The target is a BTB/POZ protein from Glomeromycetes.

Target sequence: MTTQLNLDRENEVMFAREETIILNVGGVKYETYPSTLTAFPDTLLGTMFQERNREMLHPKNGNEYFIDRNGYAFRYILEFYRNGKILWSDRADKNLVAVTREELDQEIDYFQIPVKDIAVTSV

Starting nanobody, numbered sequentially along the chain: QVQLVESGGGLVQAGDSLRLSCAASGRTSRVVAIAWFRQAPGKEREFVAAIILATLYEYYADSVRGRFTISKDNAKNTVNLRMNSLKSEDTAIYYCAAMLLKSLSLDFGPEDFNYWGQGTQVTVSS

Modelled complex:
């Protein structure tokens, strides 16, 4: 892995040699790629992780970025970056911390996610 | 539009502390950073400190590092600048400024800030 990082520095190739980052959202950690975020450049995280801004970010342990927000609600925000949609359900999996629609809507606004309508999954 | 209102300026003696507050109102959901700038008579407006609202990371000009602290007060929805160990060269009009997402730049040049307050005077006498 260390040797791979050195090659990435020297080559600047078109290959996807991107390393993951950790988003620590209110103590809940999420691992993803910077390119997952930048695919939606008009959102808060998509803009912050543009290459022009990365050198000024202050990660912990080299790759961990703290965000003082609702970490349980963030699972839906991250799925927007992965899938282009937020799929929220008032019947969340019993193994997951419940997130109200109001809590999610606050995070949608905070991260400047462009989706105004959220699909509700019903049984 | 975003409206910014500074408060807390005044006349103090060298060595004193002072706390400035910036209250933001209007369409603030697209504001990603709040900064303080200052302008002394006959000089250009200079960067003092900034905070990124999403991450709470703080940035400081070298001239104030270690003396000034920028912070966000979520209960009051304000961004504050606590200024300790004030010097006569800190005398200036202090401006609060807001940066929108489309303009995000971590160089914190004044041209990257979309909205400005009217300023609050800080005068430090010896």

Every structure and every effect on binding described here is a computer prediction, not a measurement.

## Trial 1: Positions 102 and 106

The binder's CDR3 loop receives proline in place of Lys102 and serine in place of Leu106. The starting design, which serves as the first parent, cannot be placed reliably on the target, so neither old residue has assignable contacts. Predicted binding is reduced, and both edits are dropped. The variant's placement is also uncertain, leaving the loss unexplained.

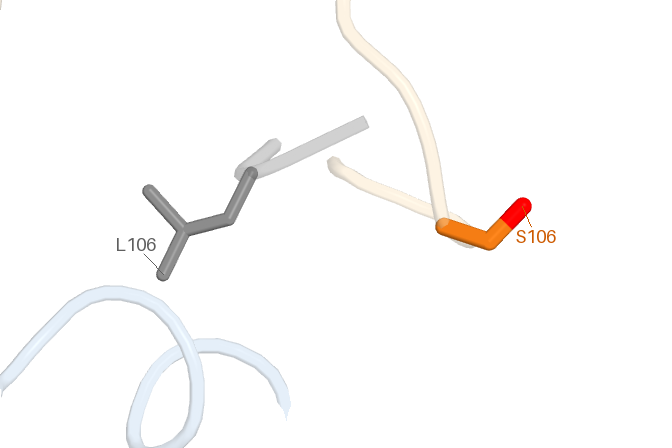
Serine (orange) in place of Leu106 (gray), with the old binder laid onto the new pose and no target residue (otherwise blue) near enough to draw. In every panel, a dashed line is a polar contact in that particular model; some don't hold up in repeat predictions, and the text doesn't count them.

## Trial 2: Positions 53 and 59

In CDR2, the binder takes valine in place of Leu53 and tryptophan in place of Tyr59, neither of which has defined partners. Predicted binding is essentially unchanged, and the parent stays. There is still no dependable model of the complex.

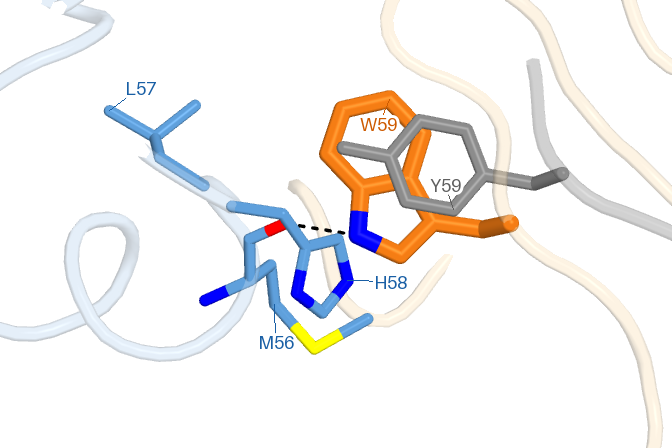
Tryptophan in place of Tyr59, with target Met56, Leu57 and His58.

## Trial 3: Positions 52, 54 and 106

The edits are valine in place of Ile52, proline in place of Ala54 and proline in place of Leu106, again with the old contacts unknown. The modelled interaction gets much stronger, and this variant becomes the parent.

The binder now settles into a defined position. Its Pro54 rests against target Met48, Pro106 lies on target Glu55 and Met56, and Val52 grazes Met56. Proline offers a compact nonpolar ring and restricts the backbone, so the loops may be better shaped to meet these methionines. No single edit can be given the credit.

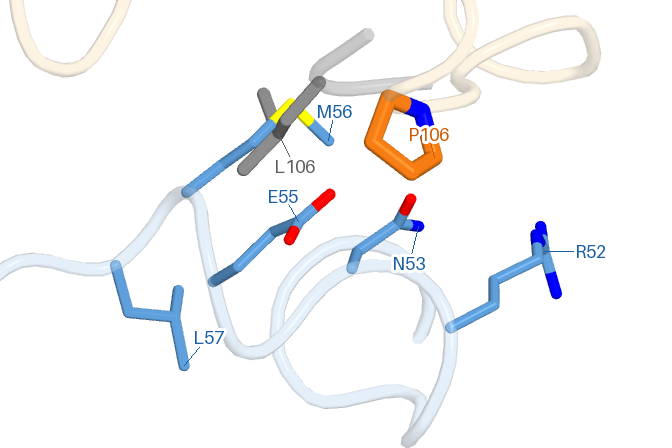
Proline in place of Leu106, with target Arg52, Asn53, Glu55, Met56 and Leu57.

## Trial 4: Position 34

CDR1 receives methionine in place of Ile34, which has no lasting contact with the target. Computed binding stays about level, and the edit is not kept. Methionine does not engage the target either, and a hydrogen bond that appears between binder Ser29 and target Asp109 brings no evident benefit.

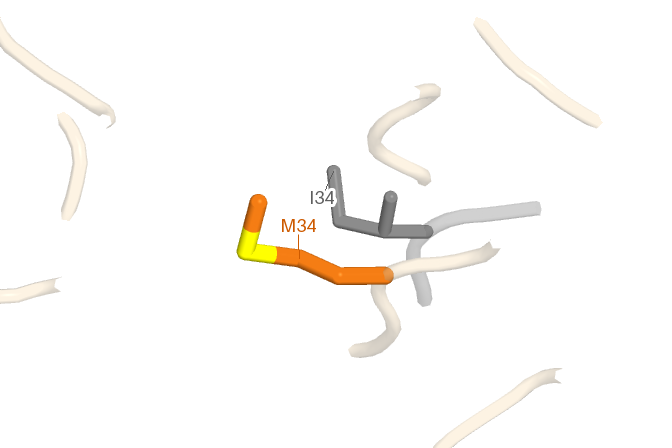
Methionine in place of Ile34, with no target residue near enough to draw.

## Trial 5: Positions 55, 57 and 104

This trial combines serine in place of Thr55, histidine in place of Tyr57 and isoleucine in place of Leu104. In the parent, Thr55 brushes target Met48 and Met56, and Tyr57 leans on target His58. Leu104 fits against target Thr47, Asn53 and Met56, with a backbone hydrogen bond to Arg52.

The modelled interface deteriorates sharply, and the parent is retained. The variant no longer has a reliable placement. A smaller ring at 57 or altered branching at 104 could spoil the fit, but the effects cannot be separated.

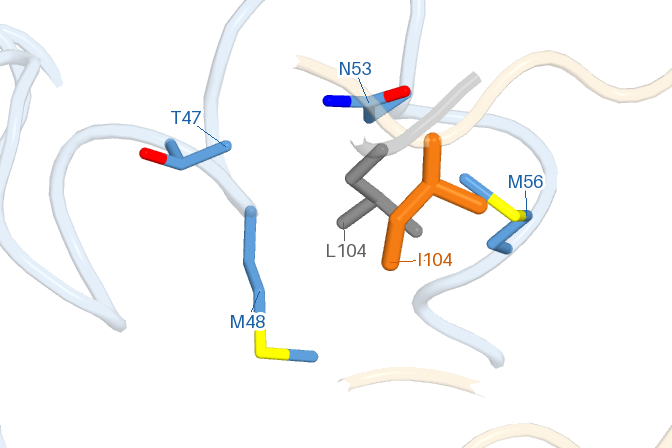
Isoleucine in place of Leu104, with the variant laid onto the parent's pose beside target Thr47, Met48, Asn53 and Met56.

## Trial 6: Position 53

The binder takes aspartate in place of Leu53, a residue with no consistent partner on the target. Computed binding goes up, and the edit is carried forward.

Asp53 both lies against target Tyr110 and hydrogen-bonds to it. A carboxylate is a good acceptor for a tyrosine hydroxyl, which probably accounts for the gain. Elsewhere, binder Ser29 bonds to target Asp109 and binder Pro54 reaches target Ile67, while binder Leu104 loses its contacts with target Thr47 and Arg52.

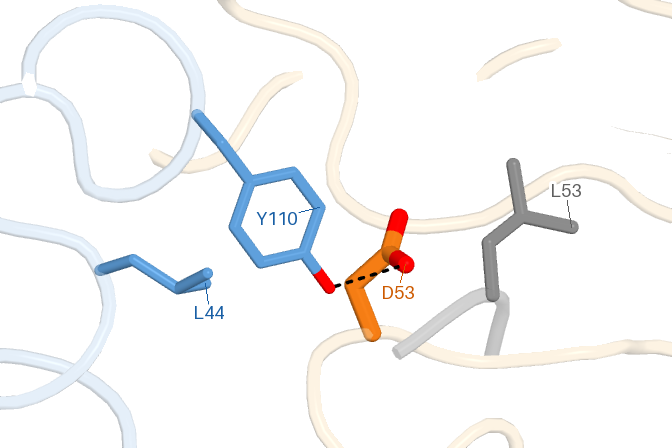
Aspartate in place of Leu53, with target Leu44 and Tyr110.

## Trial 7: Position 53 again

Tyrosine in place of Asp53 exchanges the binder residue bonded to target Tyr110 for an aromatic one. The edit is predicted to impair binding, so aspartate stays. Tyr53 only skims target Leu44, Met48 and Tyr110, and neighboring Pro54 loses its packing on target Met48. As with leucine, bulk seems a poor substitute for a well-placed hydrogen bond.

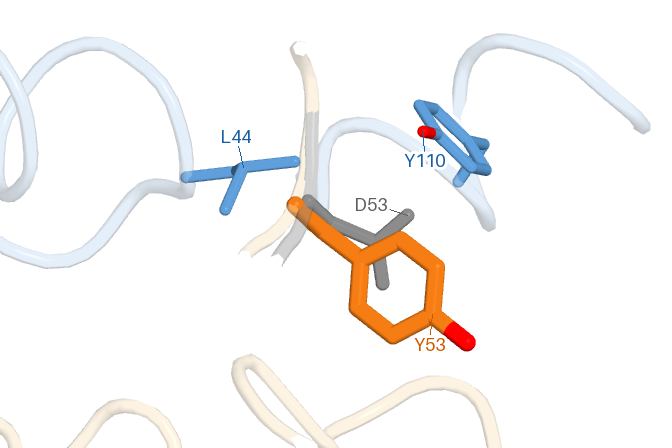
Tyrosine in place of Asp53, with target Leu44 and Tyr110.

## Trial 8: Position 57

Phenylalanine in place of Tyr57 removes the hydroxyl from the binder ring that meets target His58. The modelled interaction is about as strong as before, and the parent keeps tyrosine. Phe57 still meets His58, and binder Ser29 gains packing on target Asp109. The ring appears to matter more than its hydroxyl.

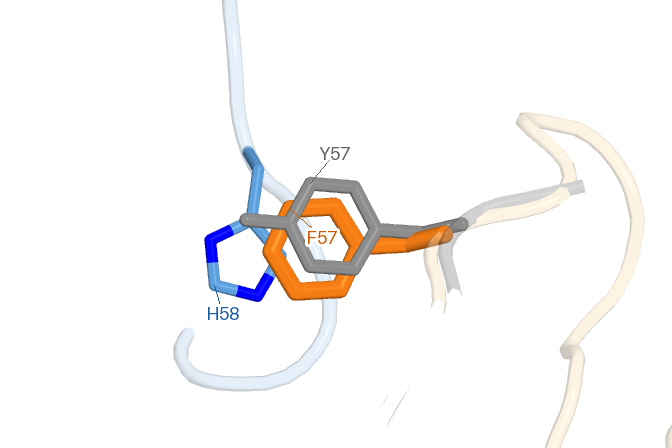
Phenylalanine in place of Tyr57, with target His58.

## Trial 9: Position 101

CDR3 receives glutamine in place of Leu101, which nestles against target Leu44, Thr47 and Gln112. Computed binding goes down steeply, and leucine is retained.

Gln101 hydrogen-bonds to the target backbone at Asp42, Thr43 and Leu44, and also to Thr47 and Gln112, but keeps its packing only on Thr47. Other contacts rearrange: binder Arg30 gains a bond to target Gln112, for example, while binder Ser29 and Tyr59 lose theirs to target Asp109 and His58. An amide must shed water to enter an interface, and the new bonds probably fail to repay both that cost and the lost nonpolar contact.

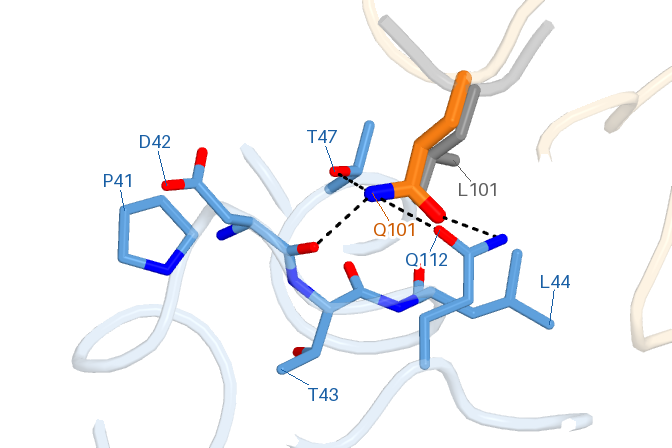
Glutamine in place of Leu101, with target Pro41, Asp42, Thr43, Leu44, Thr47 and Gln112.

## Trial 10: Positions 29, 104 and 108

The binder takes threonine in place of Ser29, asparagine in place of Leu104 and tyrosine in place of Phe108. In the parent, Ser29 bonds to target Asp109 and, through its backbone, to Gln112. Leu104 lies across target Met48, Asn53 and Met56, and Phe108 also presses on Met56.

Predicted binding is greatly reduced, and the edits are discarded. The binder shifts, leaving only glancing contacts from Thr29 to target Asp109, Asn104 to target Arg52 and Asn53, and Tyr108 to target Met56. Added polarity beside the methionines is a plausible cause, though the lost bonds at 29 may contribute.

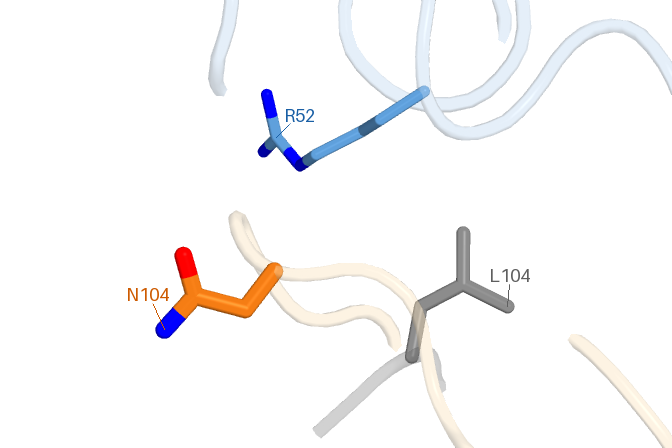
Asparagine in place of Leu104, with the old binder laid onto the new pose beside target Arg52.

## Trial 11: Positions 30 and 107

The edits are glycine in place of Arg30, which lightly touches target Gln112, and arginine in place of Asp107, which has no persistent target contact. The modelled interface improves, and both edits pass into the parent. Gly30 remains marginal to Gln112 and Arg107 finds no steady partner, so the contacts do not explain the gain.

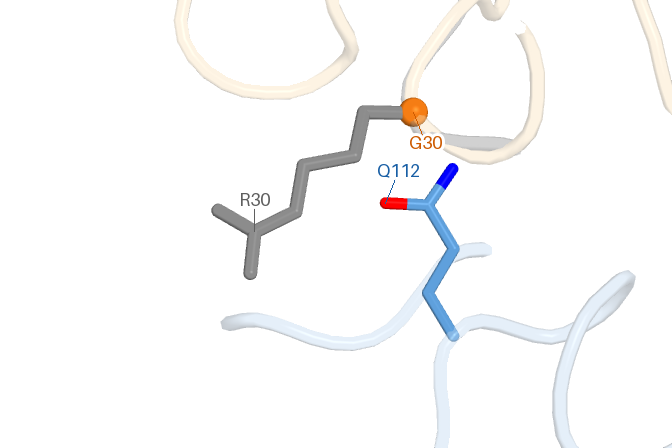
Glycine in place of Arg30, with target Gln112.

## Trial 12: Positions 53, 57 and 106

This variant has glycine in place of Asp53, threonine in place of Tyr57 and alanine in place of Pro106. The old residues engage, respectively, target Tyr110, His58, and the pair Glu55 and Met56. The modelled interaction gets much weaker, and the parent stands.

Gly53 loses Tyr110 and merely brushes target Met48, while Ala106 keeps Met56 but loses Glu55. Thr57 still meets His58 and, like binder Tyr59, bonds to the backbone of target Met56. Binder Thr55 gains packing on target Leu57 and Tyr65. These additions apparently cannot offset the lost contacts and, perhaps, more flexible loops.

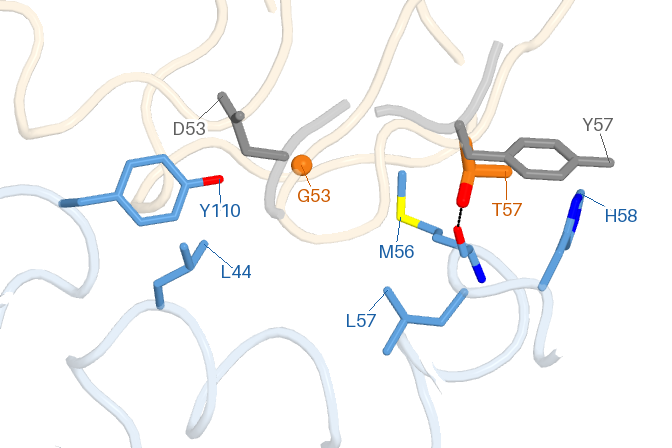
Threonine in place of Tyr57 and glycine in place of Asp53, with target Leu44, Met56, Leu57, His58 and Tyr110.

## Trial 13: Positions 33, 100 and 105

The binder receives isoleucine in place of Ala33, serine in place of Leu100 and threonine in place of Ser105. Ser105 grazes target Met56, and the other two lack stable target contacts. Predicted binding is improved, and the variant becomes the parent.

Ile33 just reaches Met56, Thr105 skims target Asn53 and Met56, and Ser100 remains unengaged. Binder Val32 now sits against target Leu44, and binder Ser29 adds packing on target Asp109 and a hydrogen bond to Gln112. The benefit may come indirectly from a better-seated CDR1, though the responsible edit is unknown.

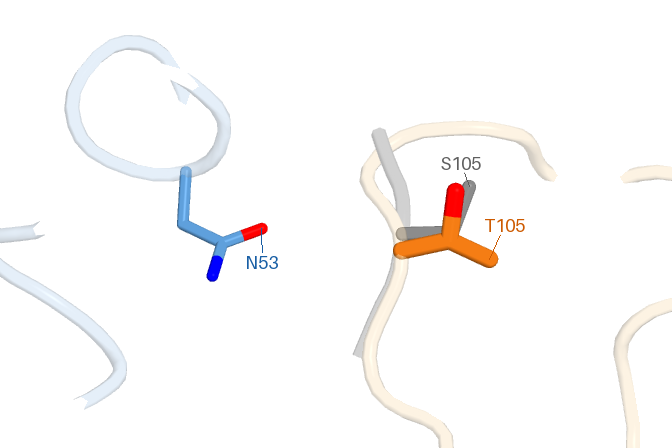
Threonine in place of Ser105, with target Asn53.

## Trial 14: Positions 54, 101 and 104

The edits are phenylalanine in place of Pro54, isoleucine in place of Leu101 and tyrosine in place of Leu104. Pro54 sits among target Leu44, Met48, Leu57, Ile67 and Tyr110. Leu101 contacts target Thr43, Leu44, Thr47 and Gln112, and Leu104 covers target Thr47, Met48 and Met56.

Computed binding falls a long way, and none of the edits is kept. On the target, Phe54 trades Tyr110 for Leu45, Ile101 loses Thr43, and Tyr104 trades Met56 for Asn53. Binder Val32, Val52 and Asp53 all lose packing, suggesting that the larger rings may prop neighboring residues away from the surface.

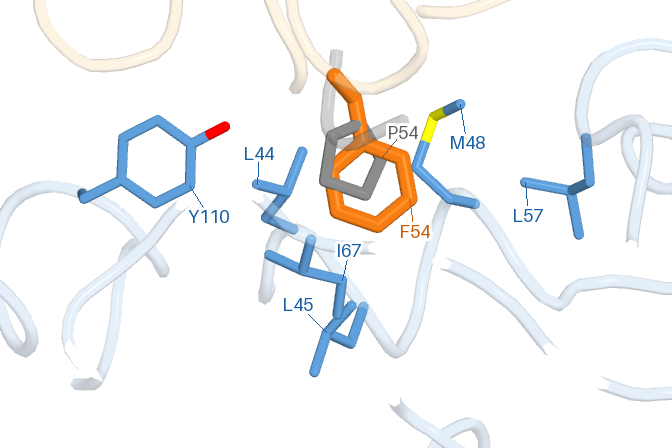
Phenylalanine in place of Pro54, with target Leu44, Leu45, Met48, Leu57, Ile67 and Tyr110.

## Trial 15: Position 54

Leucine in place of Pro54 alters only the binder residue in that same nonpolar cluster. The modelled interface deteriorates, so proline stays.

Leu54 reaches target Leu45 and keeps Met48, Ile67 and Tyr110, but gives up Leu44 and Leu57. Binder Val52 and Asp53 again lose packing, and Thr55 exchanges its hydrogen bond to the backbone of target Leu57 for simple contact. Proline probably holds CDR2 in a shape that lets its neighbors engage.

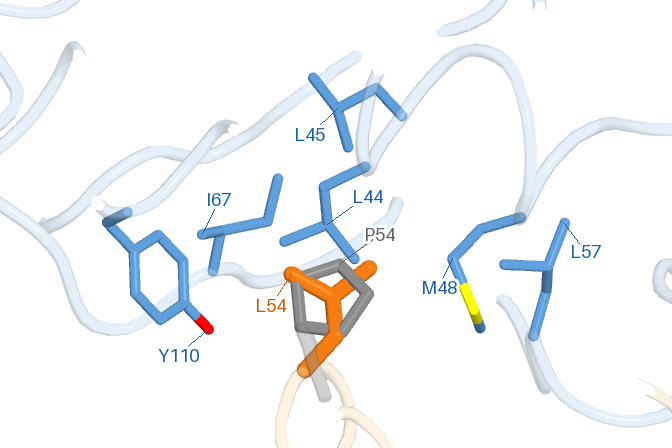
Leucine in place of Pro54, with target Leu44, Leu45, Met48, Leu57, Ile67 and Tyr110.

## What the predictions favor

The best design comes from trial 13 and also carries the edits of trials 3, 6 and 11. Its predicted binding is far stronger than that of the starting nanobody, and its interface is modelled with confidence.

Final sequence: QVQLVESGGGLVQAGDSLRLSCAASGRTSGVVIIAWFRQAPGKEREFVAAIVDPTLYEYYADSVRGRFTISKDNAKNTVNLRMNSLKSEDTAIYYCAAMSLKSLTPRFGPEDFNYWGQGTQVTVSS

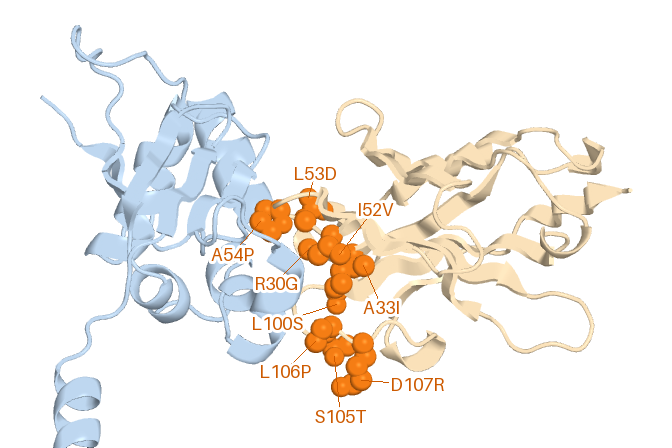
The final complex, with the target pale blue, the binder pale orange and side chains that differ from the start as orange spheres.

The predictions favor a binder that covers target Leu44, Thr47, Met48 and Met56 with closely fitting nonpolar side chains. Single edits support a compact, rigid proline at 54 and a leucine at 101. Binder Val32, Val52, Leu104, Pro106 and Phe108 complete this surface, although their separate contributions are untested.

Around it, the models favor a short hydrogen-bond acceptor, aspartate, at 53 facing target Tyr110, and accept either tyrosine or phenylalanine at 57 against target His58. Further hydrogen bonds run from binder Ser29 to target Asp109 and Gln112, from binder Thr55 to the backbone of target Leu57, and from binder Tyr59 to target His58.

The predictions argue against bulky residues at 53 or 54 and, on the less direct evidence of combined edits, against replacing Leu104. They also argue against giving up the nonpolar fit at 101 for a polar side chain, even one that makes more hydrogen bonds.